The target is an Apple domain-containing protein from Penicillium brevicompactum, possibly one domain of it.

Target sequence: MPSIYASVFLATALALSGAQASSECYQSVHNSTMGFFSGAAFSFSYEVQTAADCLNWCGSLEKCQAWLYVGTECDLYRTAPLSVAEIPGFTLGACV

Starting nanobody, numbered sequentially: EVQLVESGGGLVQAGGSLRLSCVASGITFSNSINAWYRQPPGNERDWVATIGKDFTATADSVKGRFTVSRDNAKNTLYLQMNSLEPEDTATYYCWDRKRRIWGQGTLVTVSS

Backbone model:
């Protein structure tokens, strides 16, 4: 007696949202680069483990246009940097 | 309490030189990143120069004319400004990154 059974596995695909923000500038990553800003960071943390985490944090906030990462410090900015310089240890997310 | 106090600004003729100083109290510069910014009248604040433990960086507009340095024993940041131009007229601000503070500024006026 052949038995045929159809196992229907409904996998809920979790669409990973959030990696694509409407603003592109924070996604432009510059290694070994520090940005210089006219104003203070509107938010910052000393407990951010990677530059990618800093980028993702900026991308989660509509007002974040740029970010600066060094060590475990992540600084978020509402504006593009005024200028940049090549400085080891810094990672910048911004249009330059 | 933490304070940054700039001095050395004034009126100077084009082609002249000035040295700005910024004295810190309540913090030490030796473990921080410090910078000079300037704000021309009626304009946004611009970055001038930055100094850290193992590096300096200077804006292209003033490279070769301005030099940032610091004396950690005196807890003092310096900006040597040579070959001054009227476009260098601004209020110059000292900045400490670690404490996220600014000084009150010192006015530099360069006459043609």
């Amino acid at each position: 007696m052949p038995s045929i059974y159809a196992s229907v596995f409904l996998a809920t695909a979790l669409a990973l949202s959030g990696a694509q923000a409407s603003s592109e500038c924070y996604q432009s990553v510059h290694n070994s680069t520090m940005g210089f800003f006219s104003g203070a960071a509107f938010s910052f943390s000393y407990e951010v483990q990677t530059a990618a985490d800093c980028l993702n944090w900026c991308g989660s906030l509509e007002k974040c246009q740029a970010w600066l990462y060094v060590g475990t410090e992540c600084d978020l900015y509402r504006t593009a940097p005024l200028s940049v310089a090549e400085i080891p240890g810094f990672t910048l997310g911004a249009c330059v | 309490e933490v304070q940054l106090v700039e001095s050395g600004g004034g009126l100077v003729q084009a082609g002249g030189s000035l040295r700005l100083s910024c004295v810190a109290s309540g913090i030490t510069f030796s473990n921080s990143i410090n910078a000079w910014y300037r704000q021309p009248p009626g304009n946004e604040r611009d970055w001038v120069a930055t100094i850290g433990k193992d590096f300096t960086a200077t804006a292209d507009s003033v490279k070769g004319r301005f030099t940032v340095s610091r004396d950690n024993a005196k807890n003092t940041l310096y900006l040597q400004m040579n070959s001054l131009e009227p476009e260098d007229t601004a209020t110059y601000y000292c900045w400490d990154r670690k404490r996220r503070i600014w000084g009150q500024g010192t006015l530099v006026t360069v006459s043609s």

All structures and changes in binding described here are predictions, not measurements.

The first variant is T50S/F55I/R97G. In the binder's CDR2, Thr50 rests against target Phe36 and Phe55 against target Ile87, while Arg97 in CDR3 forms salt bridges with target Glu73 and Asp75 and touches Phe90. The result is a large predicted loss. No reliable complex emerges, perhaps because three contacting side chains shrink at once.

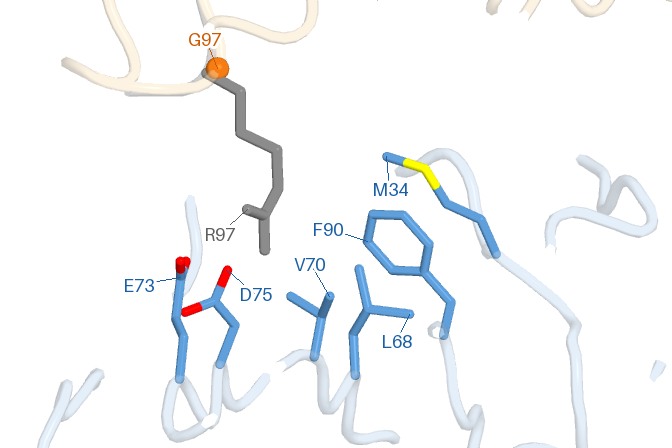
R97G overlaid on the earlier pose near target Glu73, Asp75 and Phe90, with the old side chain gray, the new orange and target residues blue. Throughout, dashed lines are the polar contacts of just the one model drawn; the text follows the consensus of the predictions, so the two can differ.

R97Y/R100F replaces both Arg97 and Arg100, a CDR3 residue that pairs with the same target acids, lies against Phe44 and hydrogen-bonds to Tyr46. This variant ranks far lower. Its placement is uncertain, and these two rings may compensate poorly for the lost salt bridges.

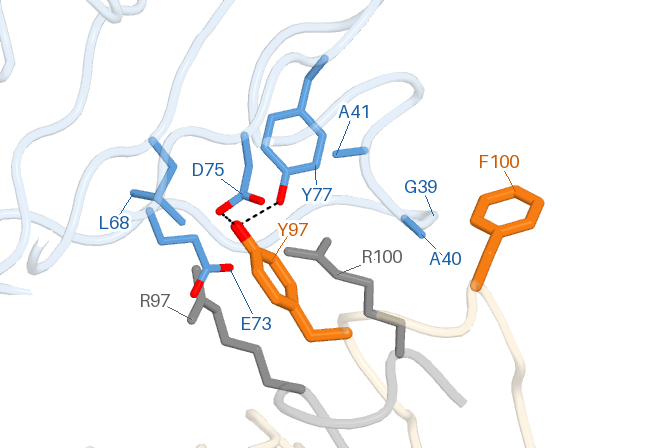
R97Y/R100F with target Leu68, Glu73, Asp75 and Tyr77.

A57V/R100H enlarges CDR2's Ala57, which grazes target Ala85 and Ile87, and exchanges the salt-bridging Arg100. Predicted binding is much weaker. Without a dependable structure, the loss cannot be assigned to either mutation.

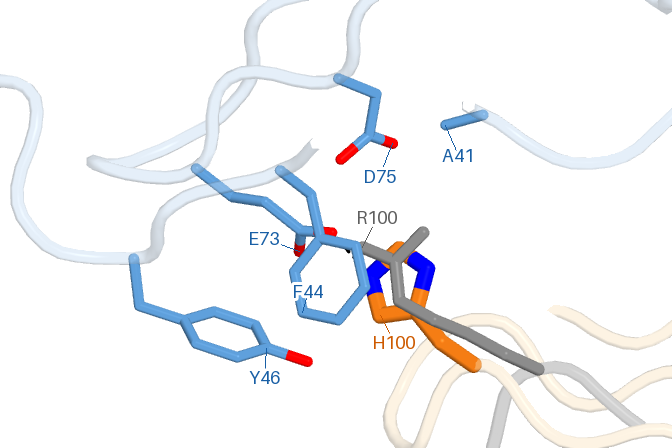
R100H with target Phe44, Tyr46, Glu73 and Asp75.

R97T/R100V substitutes short, branched residues for both arginines facing target Glu73 and Asp75. The predicted effect is strongly negative. The binder finds no clear position, plausibly because neither replacement offers the old reach or charge.

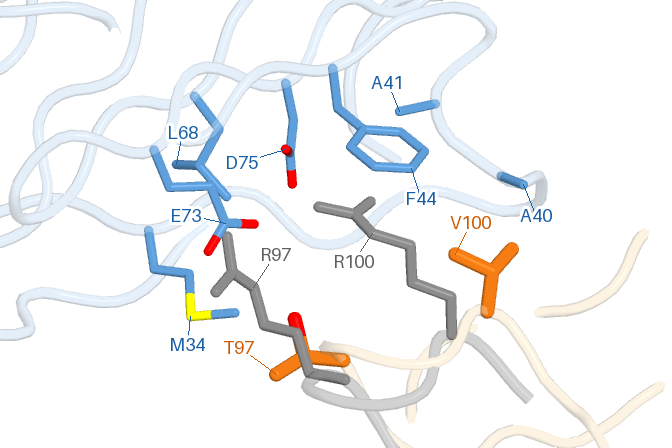
R97T/R100V overlaid on the earlier pose near target Phe44, Glu73 and Asp75.

F55S/R100Y removes the ring touching target Ile87 and the arginine beside target Phe44 and the acids. By the model, this variant is far less likely to bind. Its pose is unresolved, possibly because hydrophobic packing and charge pairing are given up together.

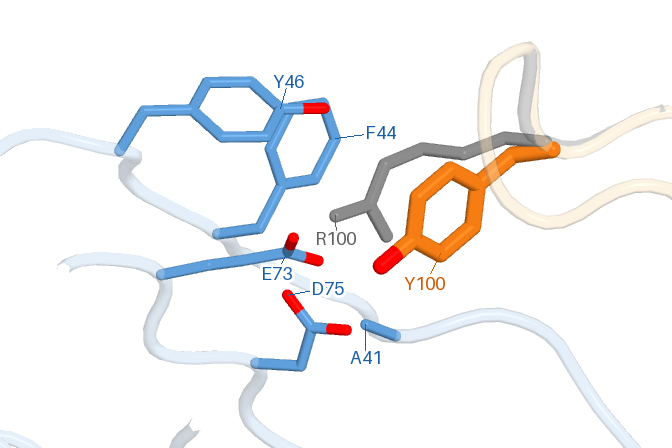
R100Y overlaid on the earlier pose near target Phe44, Tyr46 and Glu73.

A57V/K98R changes two lightly engaged residues, Ala57 near target Ala85 and Ile87, and CDR3's Lys98 near target Tyr46. It brings a predicted gain and becomes the best design so far. Val57 settles against target Phe36, Ala85 and Ile87, while Arg98 still only brushes Tyr46. Fuller hydrophobic packing is a likely reason, although the mutations are not tested separately.

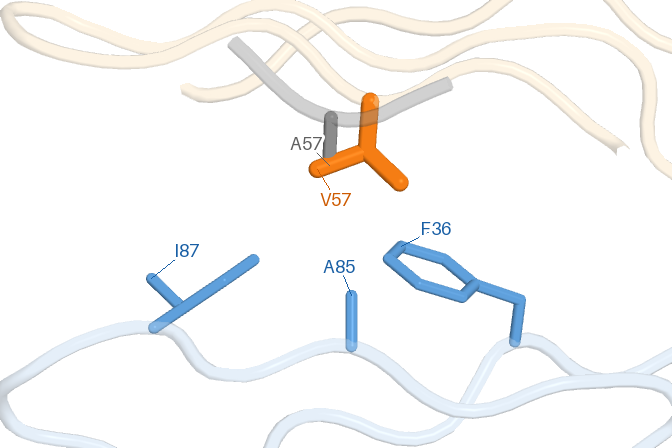
A57V with target Phe36, Ala85 and Ile87.

On that background, F55W/R100H alters the contact with target Ile87 and the arginine bridging target Glu73 and Asp75. The variant ranks higher and is carried forward. Trp55 spans target Met34, Phe36 and Ile87, and His100 lies against target Phe44 and Tyr46 while hydrogen-bonding to Glu73. The backbone of binder Arg98 gains a hydrogen bond to Tyr46, though Val57 leaves target Ala85. Broader ring packing may outweigh the lost salt bridges. Since A57V/R100H alone ranks far lower, histidine apparently needs support from Trp55, Arg98 or both.

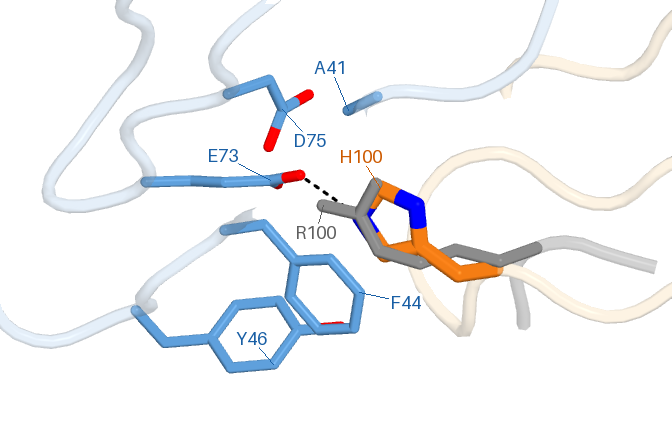
R100H with target Phe44, Tyr46, Glu73 and Asp75.

T50N/W55I/R99K changes Thr50 on target Phe36, Trp55 across target Met34, Phe36 and Ile87, and Arg99, which skims target Tyr46. A large predicted loss follows. No convincing complex forms, perhaps because polar asparagine and the smaller isoleucine cover this hydrophobic patch poorly.

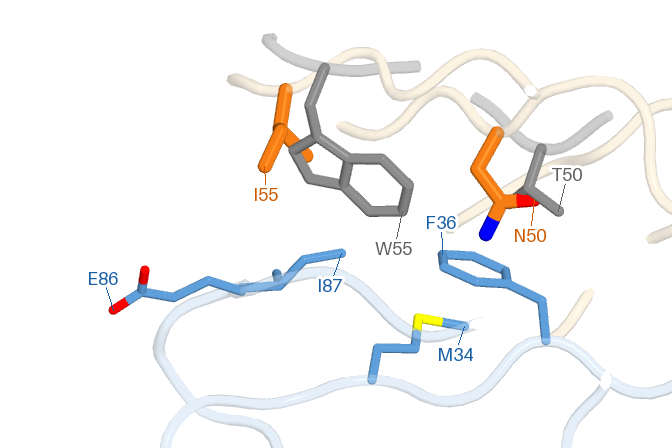
T50N/W55I with target Met34, Phe36 and Ile87.

I33V/R98S shortens CDR1's Ile33, which touches target Phe90, and Arg98, which now packs on target Tyr46 and pairs with Glu73. Predicted binding is essentially unchanged, and the mutations are not kept. Val33 only grazes target Met34 and Phe90, while Ser98 retains the backbone bond to Tyr46. Binder Trp47 and Arg97 lose packing on target Ser83 and Phe90, respectively, but new hydrogen bonds from Arg97 and His100 to Tyr46, and from His100 to target Asp75, may compensate.

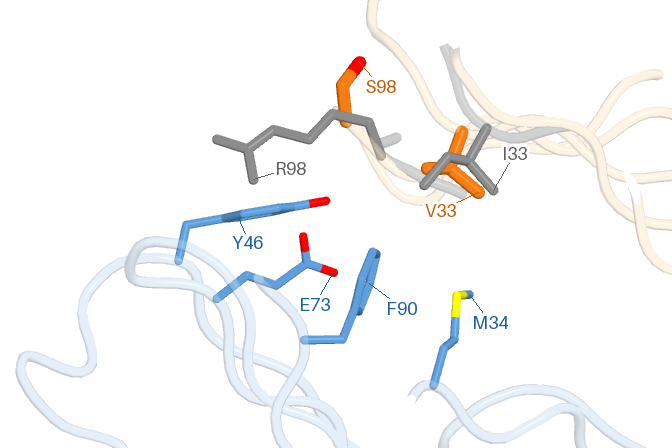
I33V/R98S with target Met34, Tyr46, Glu73 and Phe90.

S30R/T58D/R97F combines two positions lacking steady target contact with Arg97, still paired with target Glu73 and Asp75. The predicted effect is positive, making this the best design so far. Phe97 nestles among target Met34, Leu68, Val70, Glu73 and Phe90, and binder His100 gains a hydrogen bond to Asp75. Arg30 and Asp58 stay off the interface. This largely hydrophobic site probably suits a nonpolar ring better than a charge, though the other mutations could contribute indirectly.

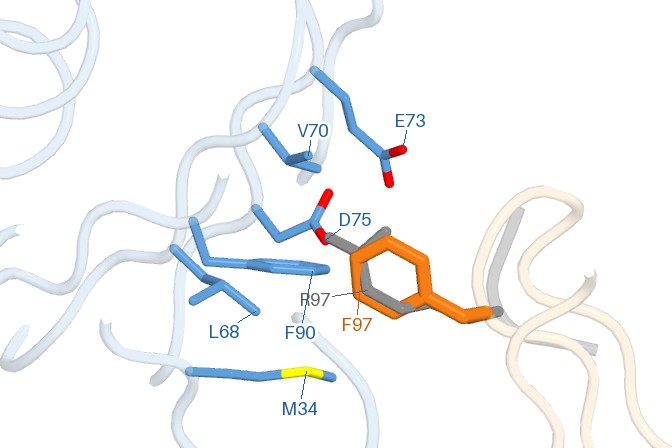
R97F with target Met34, Leu68, Val70, Glu73 and Phe90.

F97N/R98Y replaces that ring along with Arg98, which bonds to target Tyr46 through its backbone and pairs with Glu73. Predicted binding is far weaker. There is no trustworthy pose, but small, polar asparagine seems ill suited to the surface around target Leu68 and Val70.

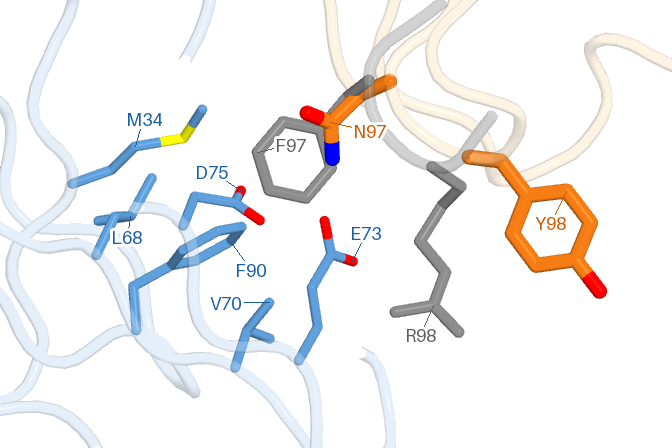
F97N/R98Y overlaid on the earlier pose near target Leu68, Val70 and Glu73.

N34V/W55F/F97R changes the binder's Asn34, which has no steady target contact, and reverts Trp55 and Phe97, both of which touch target Met34. It ranks much lower. Phe55 keeps target Phe36 and Ile87 but loses Met34, and Arg97 regains its salt bridges while giving up Met34, Leu68 and Val70. Val34 makes no lasting contact, and binder Trp47 leaves target Ser83. The restored charge pairs apparently cannot offset the lost packing, although N34V may also matter.

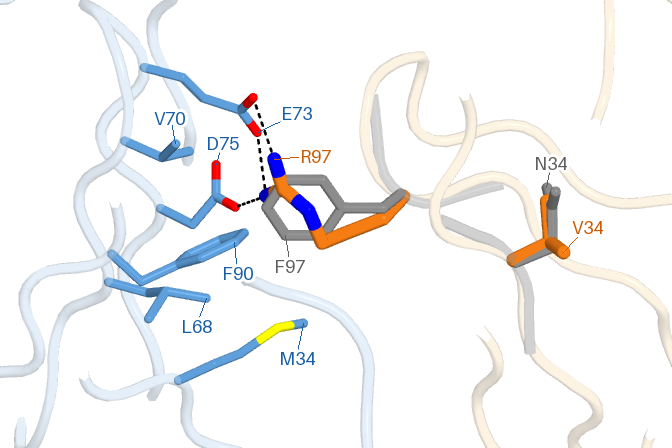
N34V/F97R with target Met34, Leu68, Glu73 and Asp75.

I33V/T56I/R98Y changes Ile33 on target Phe90, Thr56 with no steady contact, and Arg98 beside target Tyr46 and Glu73. By the model, it is more likely to bind, and it becomes the best design so far. Val33 only brushes target Met34 and Phe90, Ile56 makes no steady contact, and Tyr98 keeps the backbone bond without the salt bridge. These contacts do not explain the gain. Tolerance of Tyr98 does suggest that Asn97 drives the loss in F97N/R98Y.

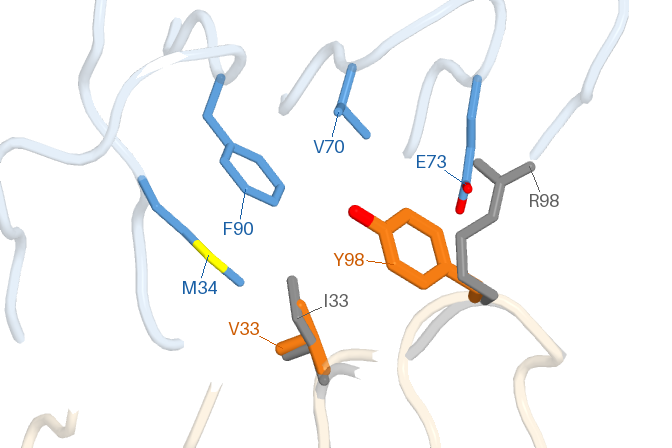
I33V/R98Y with target Met34, Val70, Glu73 and Phe90.

F97R/H100Y removes Phe97 from the site around target Leu68 and Val70, and His100 from target Phe44, Tyr46 and Glu73. The predicted loss is large. The binding arrangement is uncertain, but arginine likely sacrifices packing, and tyrosine may be too long to reproduce histidine's hydrogen bond.

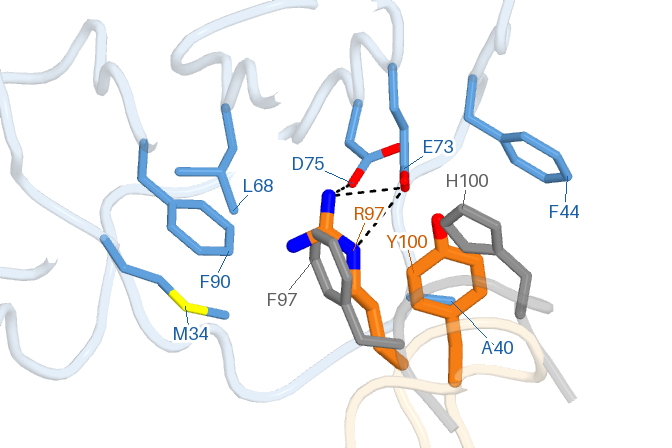
F97R/H100Y with target Phe44, Leu68, Glu73 and Asp75.

W55Y/V57L/F97M alters Trp55 and Val57, both on target Phe36, and Phe97 beside target Leu68 and Val70. The variant ranks far lower. No credible pose is found despite the conservative mutations, suggesting that shape matters as well as hydrophobicity.

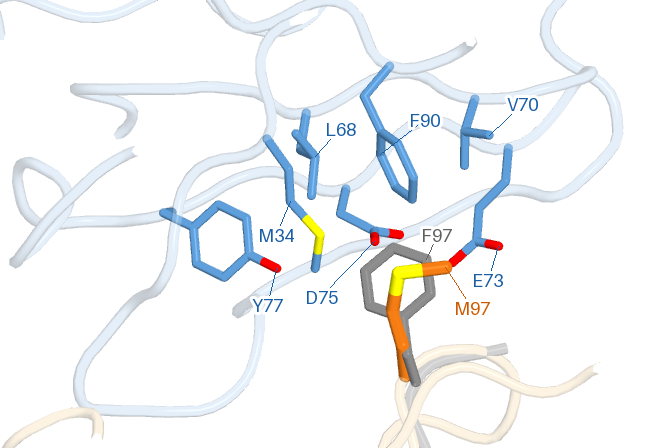
F97M with target Met34, Leu68, Val70 and Phe90.

W55L/F97L puts leucine in place of both rings that touch target Met34. Predicted binding is much weaker. The model cannot place the binder with confidence, perhaps because leucine lacks their broad, flat surfaces.

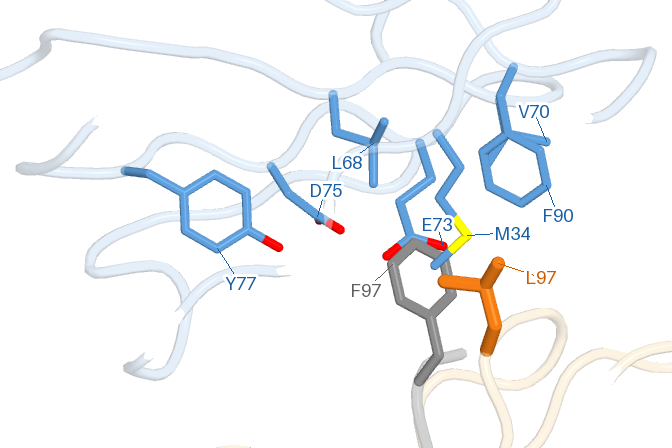
F97L with target Met34, Leu68, Val70 and Phe90.

The best design overall carries S30R/I33V/F55W/T56I/A57V/T58D/R97F/K98Y/R100H. It ranks far higher than the starting nanobody, and its predicted interface is confident.

Final sequence: EVQLVESGGGLVQAGGSLRLSCVASGITFRNSVNAWYRQPPGNERDWVATIGKDWIVDADSVKGRFTVSRDNAKNTLYLQMNSLEPEDTATYYCWDFYRHIWGQGTLVTVSS

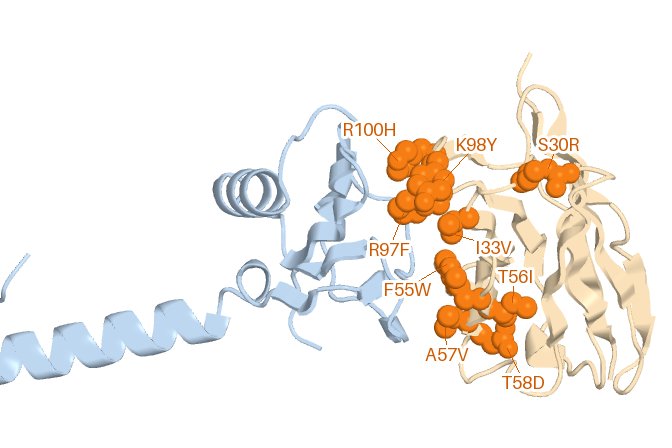
The whole final complex, with the target pale blue, the binder pale orange and side chains that differ from the start as orange spheres.

For this target, the predictions favor aromatic coverage of hydrophobic strand surfaces. Binder position 55 does best with tryptophan across target Met34, Phe36 and Ile87, and position 97 with phenylalanine among target Met34, Leu68, Val70 and Phe90. Compact Thr50 and Val57 on the binder surround target Phe36, helped by framework Trp47, which also touches target Ser83. Framework Tyr37 hydrogen-bonds to the backbone of target Phe37 and rests on Ser38.

At binder position 100, histidine combines packing on target Phe44 and Tyr46 with a hydrogen bond to Glu73, but is favored only alongside other mutations. Position 98 bonds to Tyr46 through its backbone and accepts varied side chains. The predictions argue against small or aliphatic residues at 55 and 97, against valine, phenylalanine or tyrosine at 100, and against trading ring packing for salt bridges. Because every variant combines mutations, these preferences remain inferences.